# Nanobody variants against tbc-8

The target is the Rab GTPase-activating protein tbc-8 from Caenorhabditis elegans.

Target sequence: INTKEVRRMAWPYLLGLFEWNESPESRLEQFTSQYWQDIEEWRVLEAEVRRRDEEAFRAARARKAASPVREESCDVFEDPNEPTCSQHYDRENLITLFRANLHRIDKDVERCDRNLMFFSNKDNLESLRRVMYTYVRRNLEEGYTQGMCDLLAPLLVTFEDEALTLECFSLLMLRQRGKFPQRPGMSKCLLNLRSLIQVVDPQIYALISDIDYAQALSFAFRWFLLDFKRELSYECTYKVWEVIWAAQ

Starting nanobody, numbered sequentially along the chain: EVQLVESGGRLVRTGGSLRLSCAASGYRFDFHAMGWFRQAPGKEREVVAVIAWSGDQTWYADSVKGRFTISRDNAKNTVYLQMNSLKPEDTAVYYCARDESYGRDFDTPSAYDYWGQGTQVTVSS

Folding the sequences together gives this model.
Amino acid sequence: INTKEVRRMAWPYLLGLFEWNESPESRLEQFTSQYWQDIEEWRVLEAEVRRRDEEAFRAARARKAASPVREESCDVFEDPNEPTCSQHYDRENLITLFRANLHRIDKDVERCDRNLMFFSNKDNLESLRRVMYTYVRRNLEEGYTQGMCDLLAPLLVTFEDEALTLECFSLLMLRQRGKFPQRPGMSKCLLNLRSLIQVVDPQIYALISDIDYAQALSFAFRWFLLDFKRELSYECTYKVWEVIWAAQ
Amino acid sequence: EVQLVESGGRLVRTGGSLRLSCAASGYRFDFHAMGWFRQAPGKEREVVAVIAWSGDQTWYADSVKGRFTISRDNAKNTVYLQMNSLKPEDTAVYYCARDESYGRDFDTPSAYDYWGQGTQVTVSS
């Protein structure tokens, strides 16, 4: 059996998206419908972000044309008679926050592990970008953190389905943000993972032996992509993730 | 991998015309402003022209304004520099570069994160 196809089937259940007795077809359709609704919503915001980027370029050009330095406010037109000033400030804050996050995502998507053949295809990079934009739009309070694309990428490679990837990534991020429960069985599972890492990659074991095991395992994927050889990268990380997820 | 490849540089006579091309790959081309820079022997690299990601806004150094035109074709991932009325002072290596500042620092080389290898333009008297 193809390990990628087995993972595609099993990972949603291991992550807790589906119950083991669940047949997922109607929920998958719901996820896809919601995903595209979310995209339509943030595309409006994205268009405004691009307009603001063009305004920033125009303002920079104007400063170069003027002899004295001109201080530009965030609003080039001061019109105190706008009838929606309070709603404009709320919308303005949303656009500003989303803009900062989009810029961070764009940089990371571009540099996301280009060693994978999957991401040599630009369409797949655009899929990664859309999923990440959608995730961050749902989670603006936390925003984008450098390296999130490195955690999202293997899910997209495995599922090749943007909506499913988003839902699974959302669950993974809840675990990543330190919301692991303190349960009696977790220590045993972490000791088993430590032993597995020691057998599979003694170099990684030596580097992570002093770090909390949950943090080390979340870090291991990024380390294999950035610092170590490809033959140790995704397969080691996937096996480690599967053991963590099964302990839930 | 992000790659920028310039072409079209050659020897031309004073008053002549030349078109430079920069083929871009490995990134979302329509998300970045693009710039042409030049470096004459013994001088610092200087910005020549900049074009916004949509192509709707451009900027030119005073020394080339009215003579050079920057353009881009987002379907072909290519930026162009049309150079007319060339002068010996235009002799330089011309570089294509990608802006990462979203246009805020468009005239500063440090705002550009990827550079082409350069193409030599020589204008003879």
């Amino acid at each position: 059996i193809n390990t990628k196809e087995v993972r595609r089937m099993a990972w949603p259940y291991l992550l807790g998206l589906f119950e083991w007795n669940e047949s997922p077809e109607s929920r998958l359709e719901q996820f896809t419908s919601q995903y595209w609704q979310d995209i339509e919503e943030w595309r409006v915001l994205e268009a405004e972000v691009r307009r603001r980027d063009e305004e920033a370029f125009r303002a920079a050009r104007a400063r170069k044309a003027a002899s004295p330095v001109r201080e530009e406010s965030c609003d080039v037109f001061e019109d105190p008679n706008e009838p929606t000033c309070s709603q404009h400030y709320d919308r303005e804050n949303l656009i500003t926050l989303f803009r900062a996050n989009l810029h961070r995502i764009d940089k990371d998507v571009e540099r996301c592990d280009r060693n994978l053949m999957f991401f040599s295809n630009k369409d797949n990079l655009e899929s990664l970008r859309r999923v990440m934009y959608t995730y961050v739009r749902r989670n603006l309070e936390e925003g984008y953190t450098q390296g999130m694309c490195d955690l999202l990428a293997p899910l997209l490679v495995t599922f090749e389905d943007e909506a499913l990837t988003l839902e699974c990534f959302s669950l993974l991020m809840l675990r990543q943000r330190g919301k692991f429960p303190q349960r009696p069985g977790m220590s045993k599972c972490l000791l088993n993972l430590r032993s597995l890492i020691q057998v599979v990659d003694p170099q990684i074991y030596a580097l992570i032996s002093d770090i909390d095991y949950a943090q080390a395992l979340s870090f291991a994927f990024r380390w294999f992509l950035l610092d170590f050889k490809r033959e140790l990268s995704y397969e080691c990380t996937y096996k480690v993730w599967e053991v963590i997820w099964a302990a839930q | 991998e992000v790659q920028l490849v310039e072409s079209g540089g050659r020897l031309v006579r004073t008053g002549g015309s030349l078109r430079l091309s920069c083929a871009a790959s490995g990134y979302r081309f329509d998300f970045h402003a693009m710039g042409w820079f030049r470096q004459a022997p013994g001088k610092e690299r200087e910005v020549v022209a900049v074009i916004a990601w949509s192509g709707d806004q451009t900027w030119y150094a005073d020394s080339v304004k009215g003579r050079f035109t920057i353009s881009r074709d987002n379907a072909k991932n290519t930026v162009y520099l049309q150079m007319n009325s060339l002068k010996p002072e235009d002799t330089a290596v011309y570089y294509c570069a990608r802006d990462e500042s979203y246009g805020r620092d468009f005239d500063t080389p440090s705002a550009y994160d990827y550079w082409g290898q350069g193409t030599q333009v020589t204008v003879s008297s």

All structures and binding outcomes here are computed, and none is measured.

## E100T and D107H

What happens when the binder's CDR3 gives up two acidic side chains? The variant is predicted to bind far worse, so the starting design remains the baseline. E100 and D107 form salt bridges with target K107 and K64, respectively. Their replacements cannot be placed reliably, which leaves the cause unresolved.

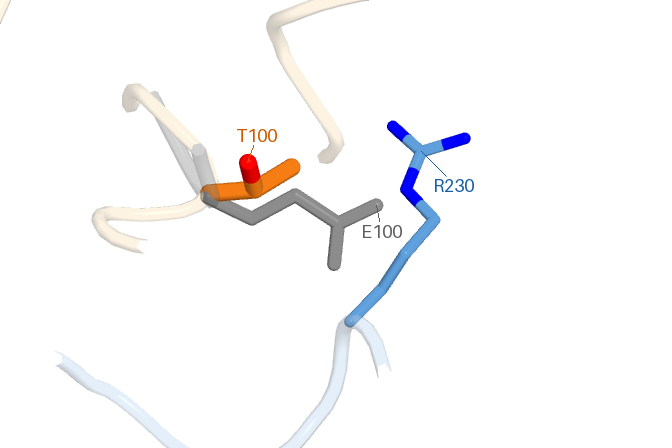
E100T near target R230, with the old binder overlaid on the new pose (old side chain gray, new orange, target blue). In every panel, a dashed line is a polar contact in that particular model; the text goes by what most predictions agree on, which may be fewer bonds.

## F31Q and W59Y

How does the binder fare with glutamine in CDR1 and a smaller aromatic in CDR2? The pair brings a predicted loss and is dropped. In the baseline, F31 lies against target R50, D106 and R129, and W59 against target R61. The variant's pose is uncertain, and either mutation could be responsible.

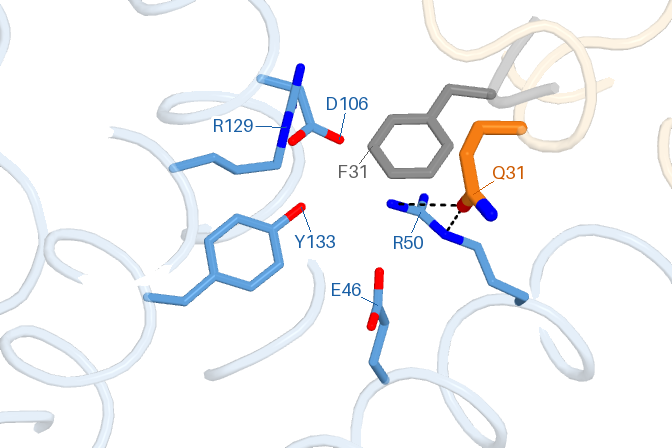
F31Q with target E46, R50, D106, R129 and Y133.

## R104E and D107Y

What if one CDR3 charge is reversed and another gives way to tyrosine? A large predicted gain makes this the new baseline. R104 sits near the like charge of target R99, whereas E104 forms a salt bridge with it and touches target A56. Y107 loses the salt bridge to target K64 but still rests against that lysine.

Turning repulsion into attraction is a plausible explanation, although the two mutations are not separated. Elsewhere, binder Y27 gains contact with target V109 and L125, while binder E100 loses its bridge to target K107.

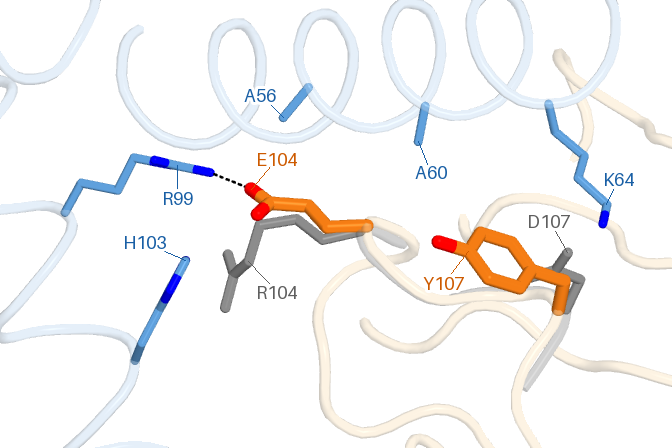
R104E and D107Y with target A56, K64 and R99.

## E104R and F106W

What follows from restoring arginine at 104 and enlarging a nearby CDR3 ring? These mutations are expected to reduce affinity sharply, and the baseline stands. Arginine cannot keep the salt bridge to target R99, and tryptophan may fit poorly where F106 nestles among target F57, A60 and R61. Without a dependable pose, both ideas remain inferences.

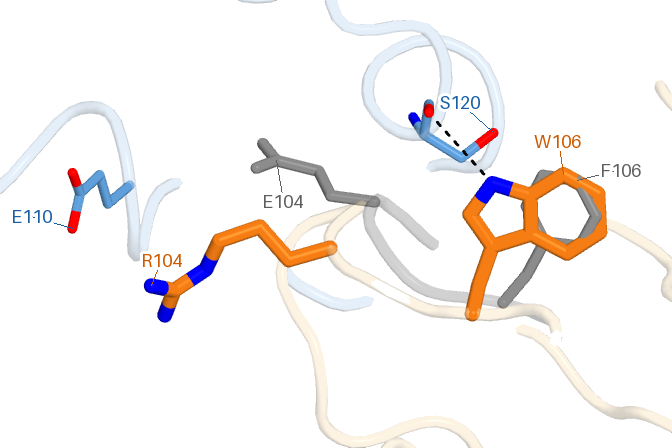
F106W and E104R near target E110 and S120, with the old binder overlaid on the new pose.

## R28K and E104R

How does E104R behave alongside a conservative CDR1 mutation? The predicted loss is large, and neither is kept. Baseline R28 pairs with target E126 while lying near the positive target residues R50 and R129. Lysine preserves its charge, so suspicion falls on the reversal at 104, but the variant's contacts are too uncertain to clear R28K.

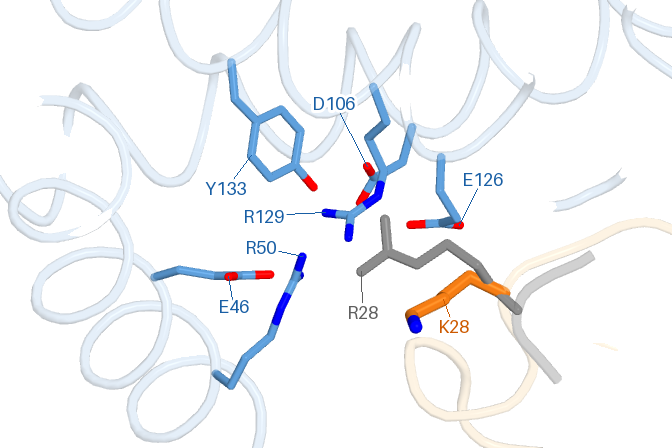
R28K with target R50, E126 and R129.

## F31W

What does a larger aromatic at CDR1 position 31 do alone? It is predicted to bind worse, so the baseline keeps F31. Tryptophan retains the contact with target R50 and adds a backbone hydrogen bond to it, plus packing against target E46. However, binder G26 and Y27 lose contacts with target K122, V109 and L125, which may outweigh those additions.

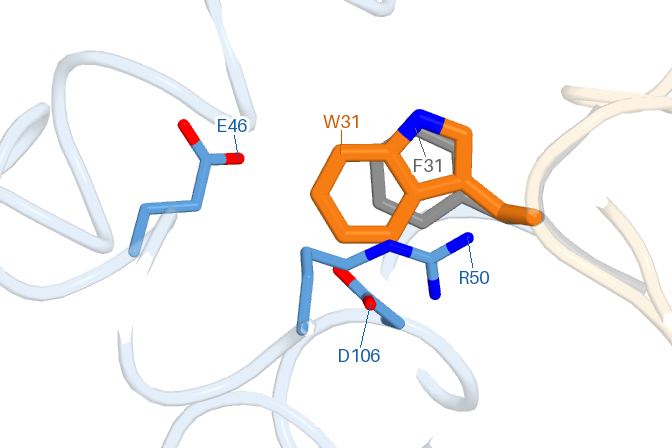
F31W with target E46, R50 and D106.

## I51D and E104R

What if E104R comes with an aspartate in CDR2? This variant is predicted to bind much worse and is set aside, with no trustworthy pose. I51 has no consistent target contact, though a charge there could disturb the nanobody's fold. Three large losses now share E104R, suggesting that the acid facing target R99 matters.

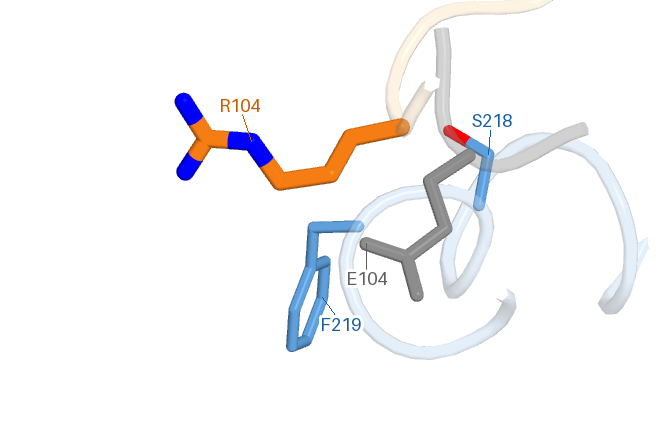
E104R near target S218 and F219, with the old binder overlaid on the new pose.

## R28N

How does a short, neutral amide compare with arginine in CDR1? R28N is expected to reduce affinity greatly, so R28 stays. The mutation removes a like charge near target R50 and R129, but also the salt bridge to target E126. Arginine's reach or charge seems worth the repulsion, although the model cannot place the variant convincingly.

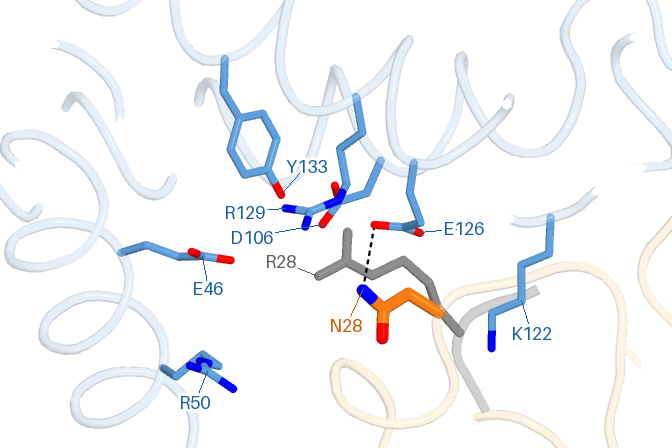
R28N with target R50, E126 and R129.

## V50A and Q57N

What comes of shortening two CDR2 side chains? The variant is predicted to bind better and becomes the baseline. A50 still touches target F57. Like Q57, N57 lies against target F57 and R58 and hydrogen-bonds to target R61, but its bond to target E54 moves from the backbone to the side chain. Binder W53 also shifts its packing from target D53 to R50. Shorter residues may let the loop seat more comfortably, though neither earns the credit alone.

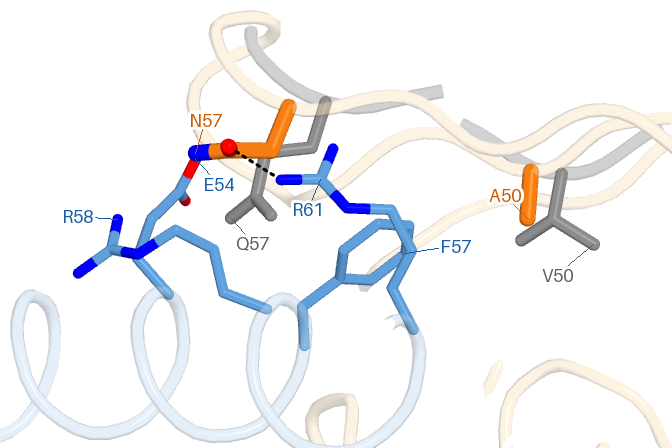
Q57N and V50A with target E54, F57, R58 and R61.

## A52L and Y102L

How do leucines fare at CDR2 position 52 and CDR3 position 102? They bring a large predicted loss and are discarded. L52 adds target E54 to its contact with target F57, while binder S54 loses its hydrogen bond to that glutamate. L102 meets target F57 in place of the tyrosine's partners, target D53 and H103. Crowding in CDR2, the missing aromatic ring or both could explain the result.

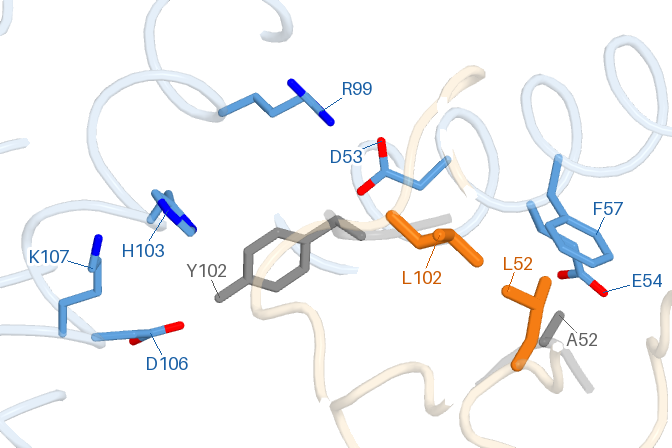
Y102L and A52L with target D53, E54, F57 and H103.

## I51W and N57Q

What if CDR2 takes a tryptophan at 51 and returns to glutamine at 57? Predicted binding is far worse, leaving the baseline unchanged. I51 only grazes target F57, whereas N57 hydrogen-bonds to target E54 and R61. No reliable pose emerges. Since earlier baselines accommodate Q57, bulk at 51 is a reasonable suspect.

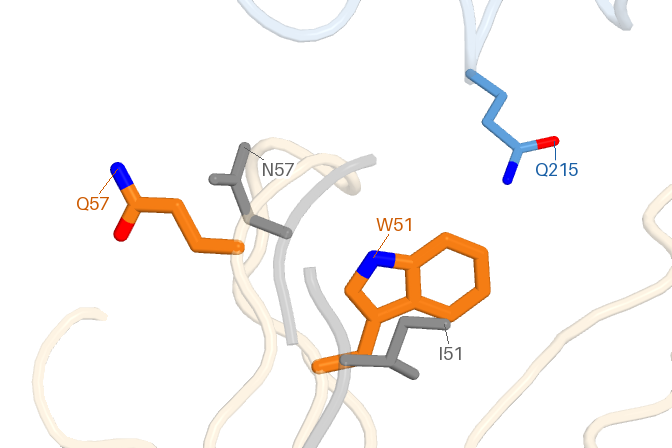
N57Q and I51W near target Q215, with the old binder overlaid on the new pose.

## F31K and S54M

What do lysine in CDR1 and methionine in CDR2 do together? They are expected to reduce affinity substantially and are not carried forward. Lysine puts a positive charge where F31 meets target R50, and methionine lacks the hydroxyl that links S54 to target E54. Either could hurt, but the modelled complex is too uncertain to tell.

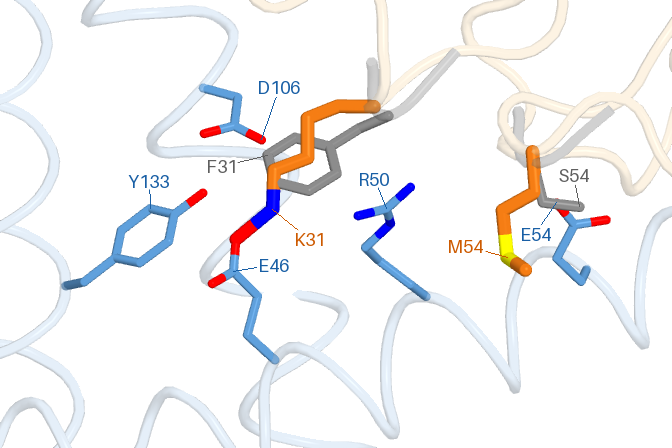
F31K and S54M with target E46, R50 and E54.

## F31Q

What does glutamine at 31 do by itself? Predicted binding is about the same, and the baseline retains F31. Q31 also lies against target R50, so this contact apparently needs no ring. That casts suspicion on W59Y in the earlier pair, although the baseline has since changed.

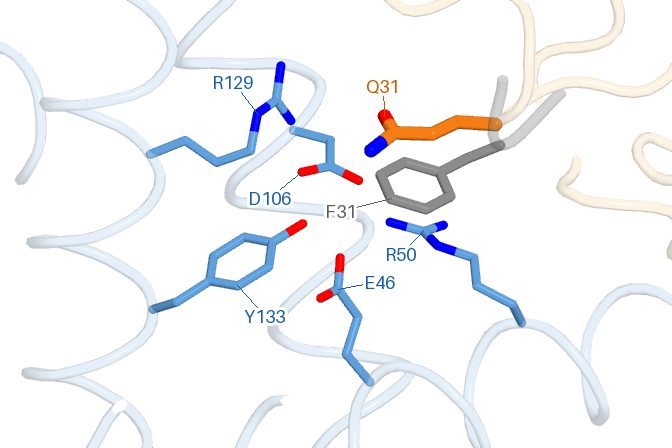
F31Q with target E46, R50, D106, R129 and Y133.

## F31W and A52S

How does tryptophan at 31 fare with serine in CDR2? The pair is expected to enhance affinity, and both mutations are kept. W31 reaches target E46 as well as R50, while S52 keeps alanine's contact with target F57 and adds a hydrogen bond to target E54. New salt bridges also join binder R28 to target D106 and binder D30 to target R50. F31W alone is a predicted loss on an earlier baseline, so the benefit may come from serine or from the combination in this setting.

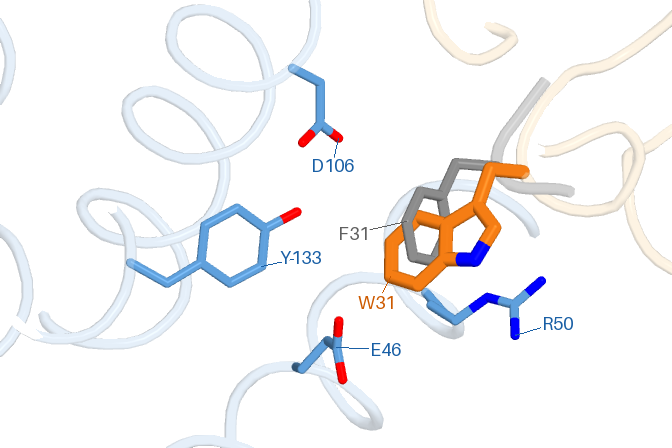
F31W with target E46, R50, D106 and Y133.

## The resulting design

The best design overall carries F31W, V50A, A52S, Q57N, R104E and D107Y. It is predicted to bind far better than the start, with a confidently modelled interface.

Final sequence: EVQLVESGGRLVRTGGSLRLSCAASGYRFDWHAMGWFRQAPGKEREVVAAISWSGDNTWYADSVKGRFTISRDNAKNTVYLQMNSLKPEDTAVYYCARDESYGEDFYTPSAYDYWGQGTQVTVSS

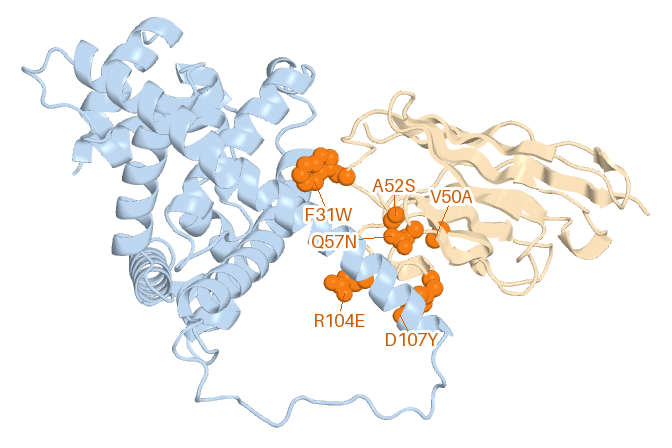
The final complex, with the target pale blue, the binder pale orange and side chains that differ from the start as orange spheres.

## What tbc-8 wants from a binder

In CDR3, the predictions favor an acid at 104 facing target R99. Around it, the best design lays aromatics against the target's helices: Y102 on D53 and H103, F106 on F57, A60 and R61, and Y107 on K64. Binder R98 pairs with target E110.

In CDR2, they favor small residues at 50 and 52 around target F57, with short polar side chains (S52, S54 and N57) hydrogen-bonding to target E54. Binder W59 covers target R61 and K64. In CDR1, arginine is favored at 28, while position 31 accepts phenylalanine, glutamine or, depending on context, tryptophan against target R50.

The predictions argue against arginine at 104 and asparagine at 28. Charge or extra bulk at 51, larger hydrophobic residues at 52 and 54, leucine at 102 and lysine at 31 also look risky, though each appears only alongside another mutation.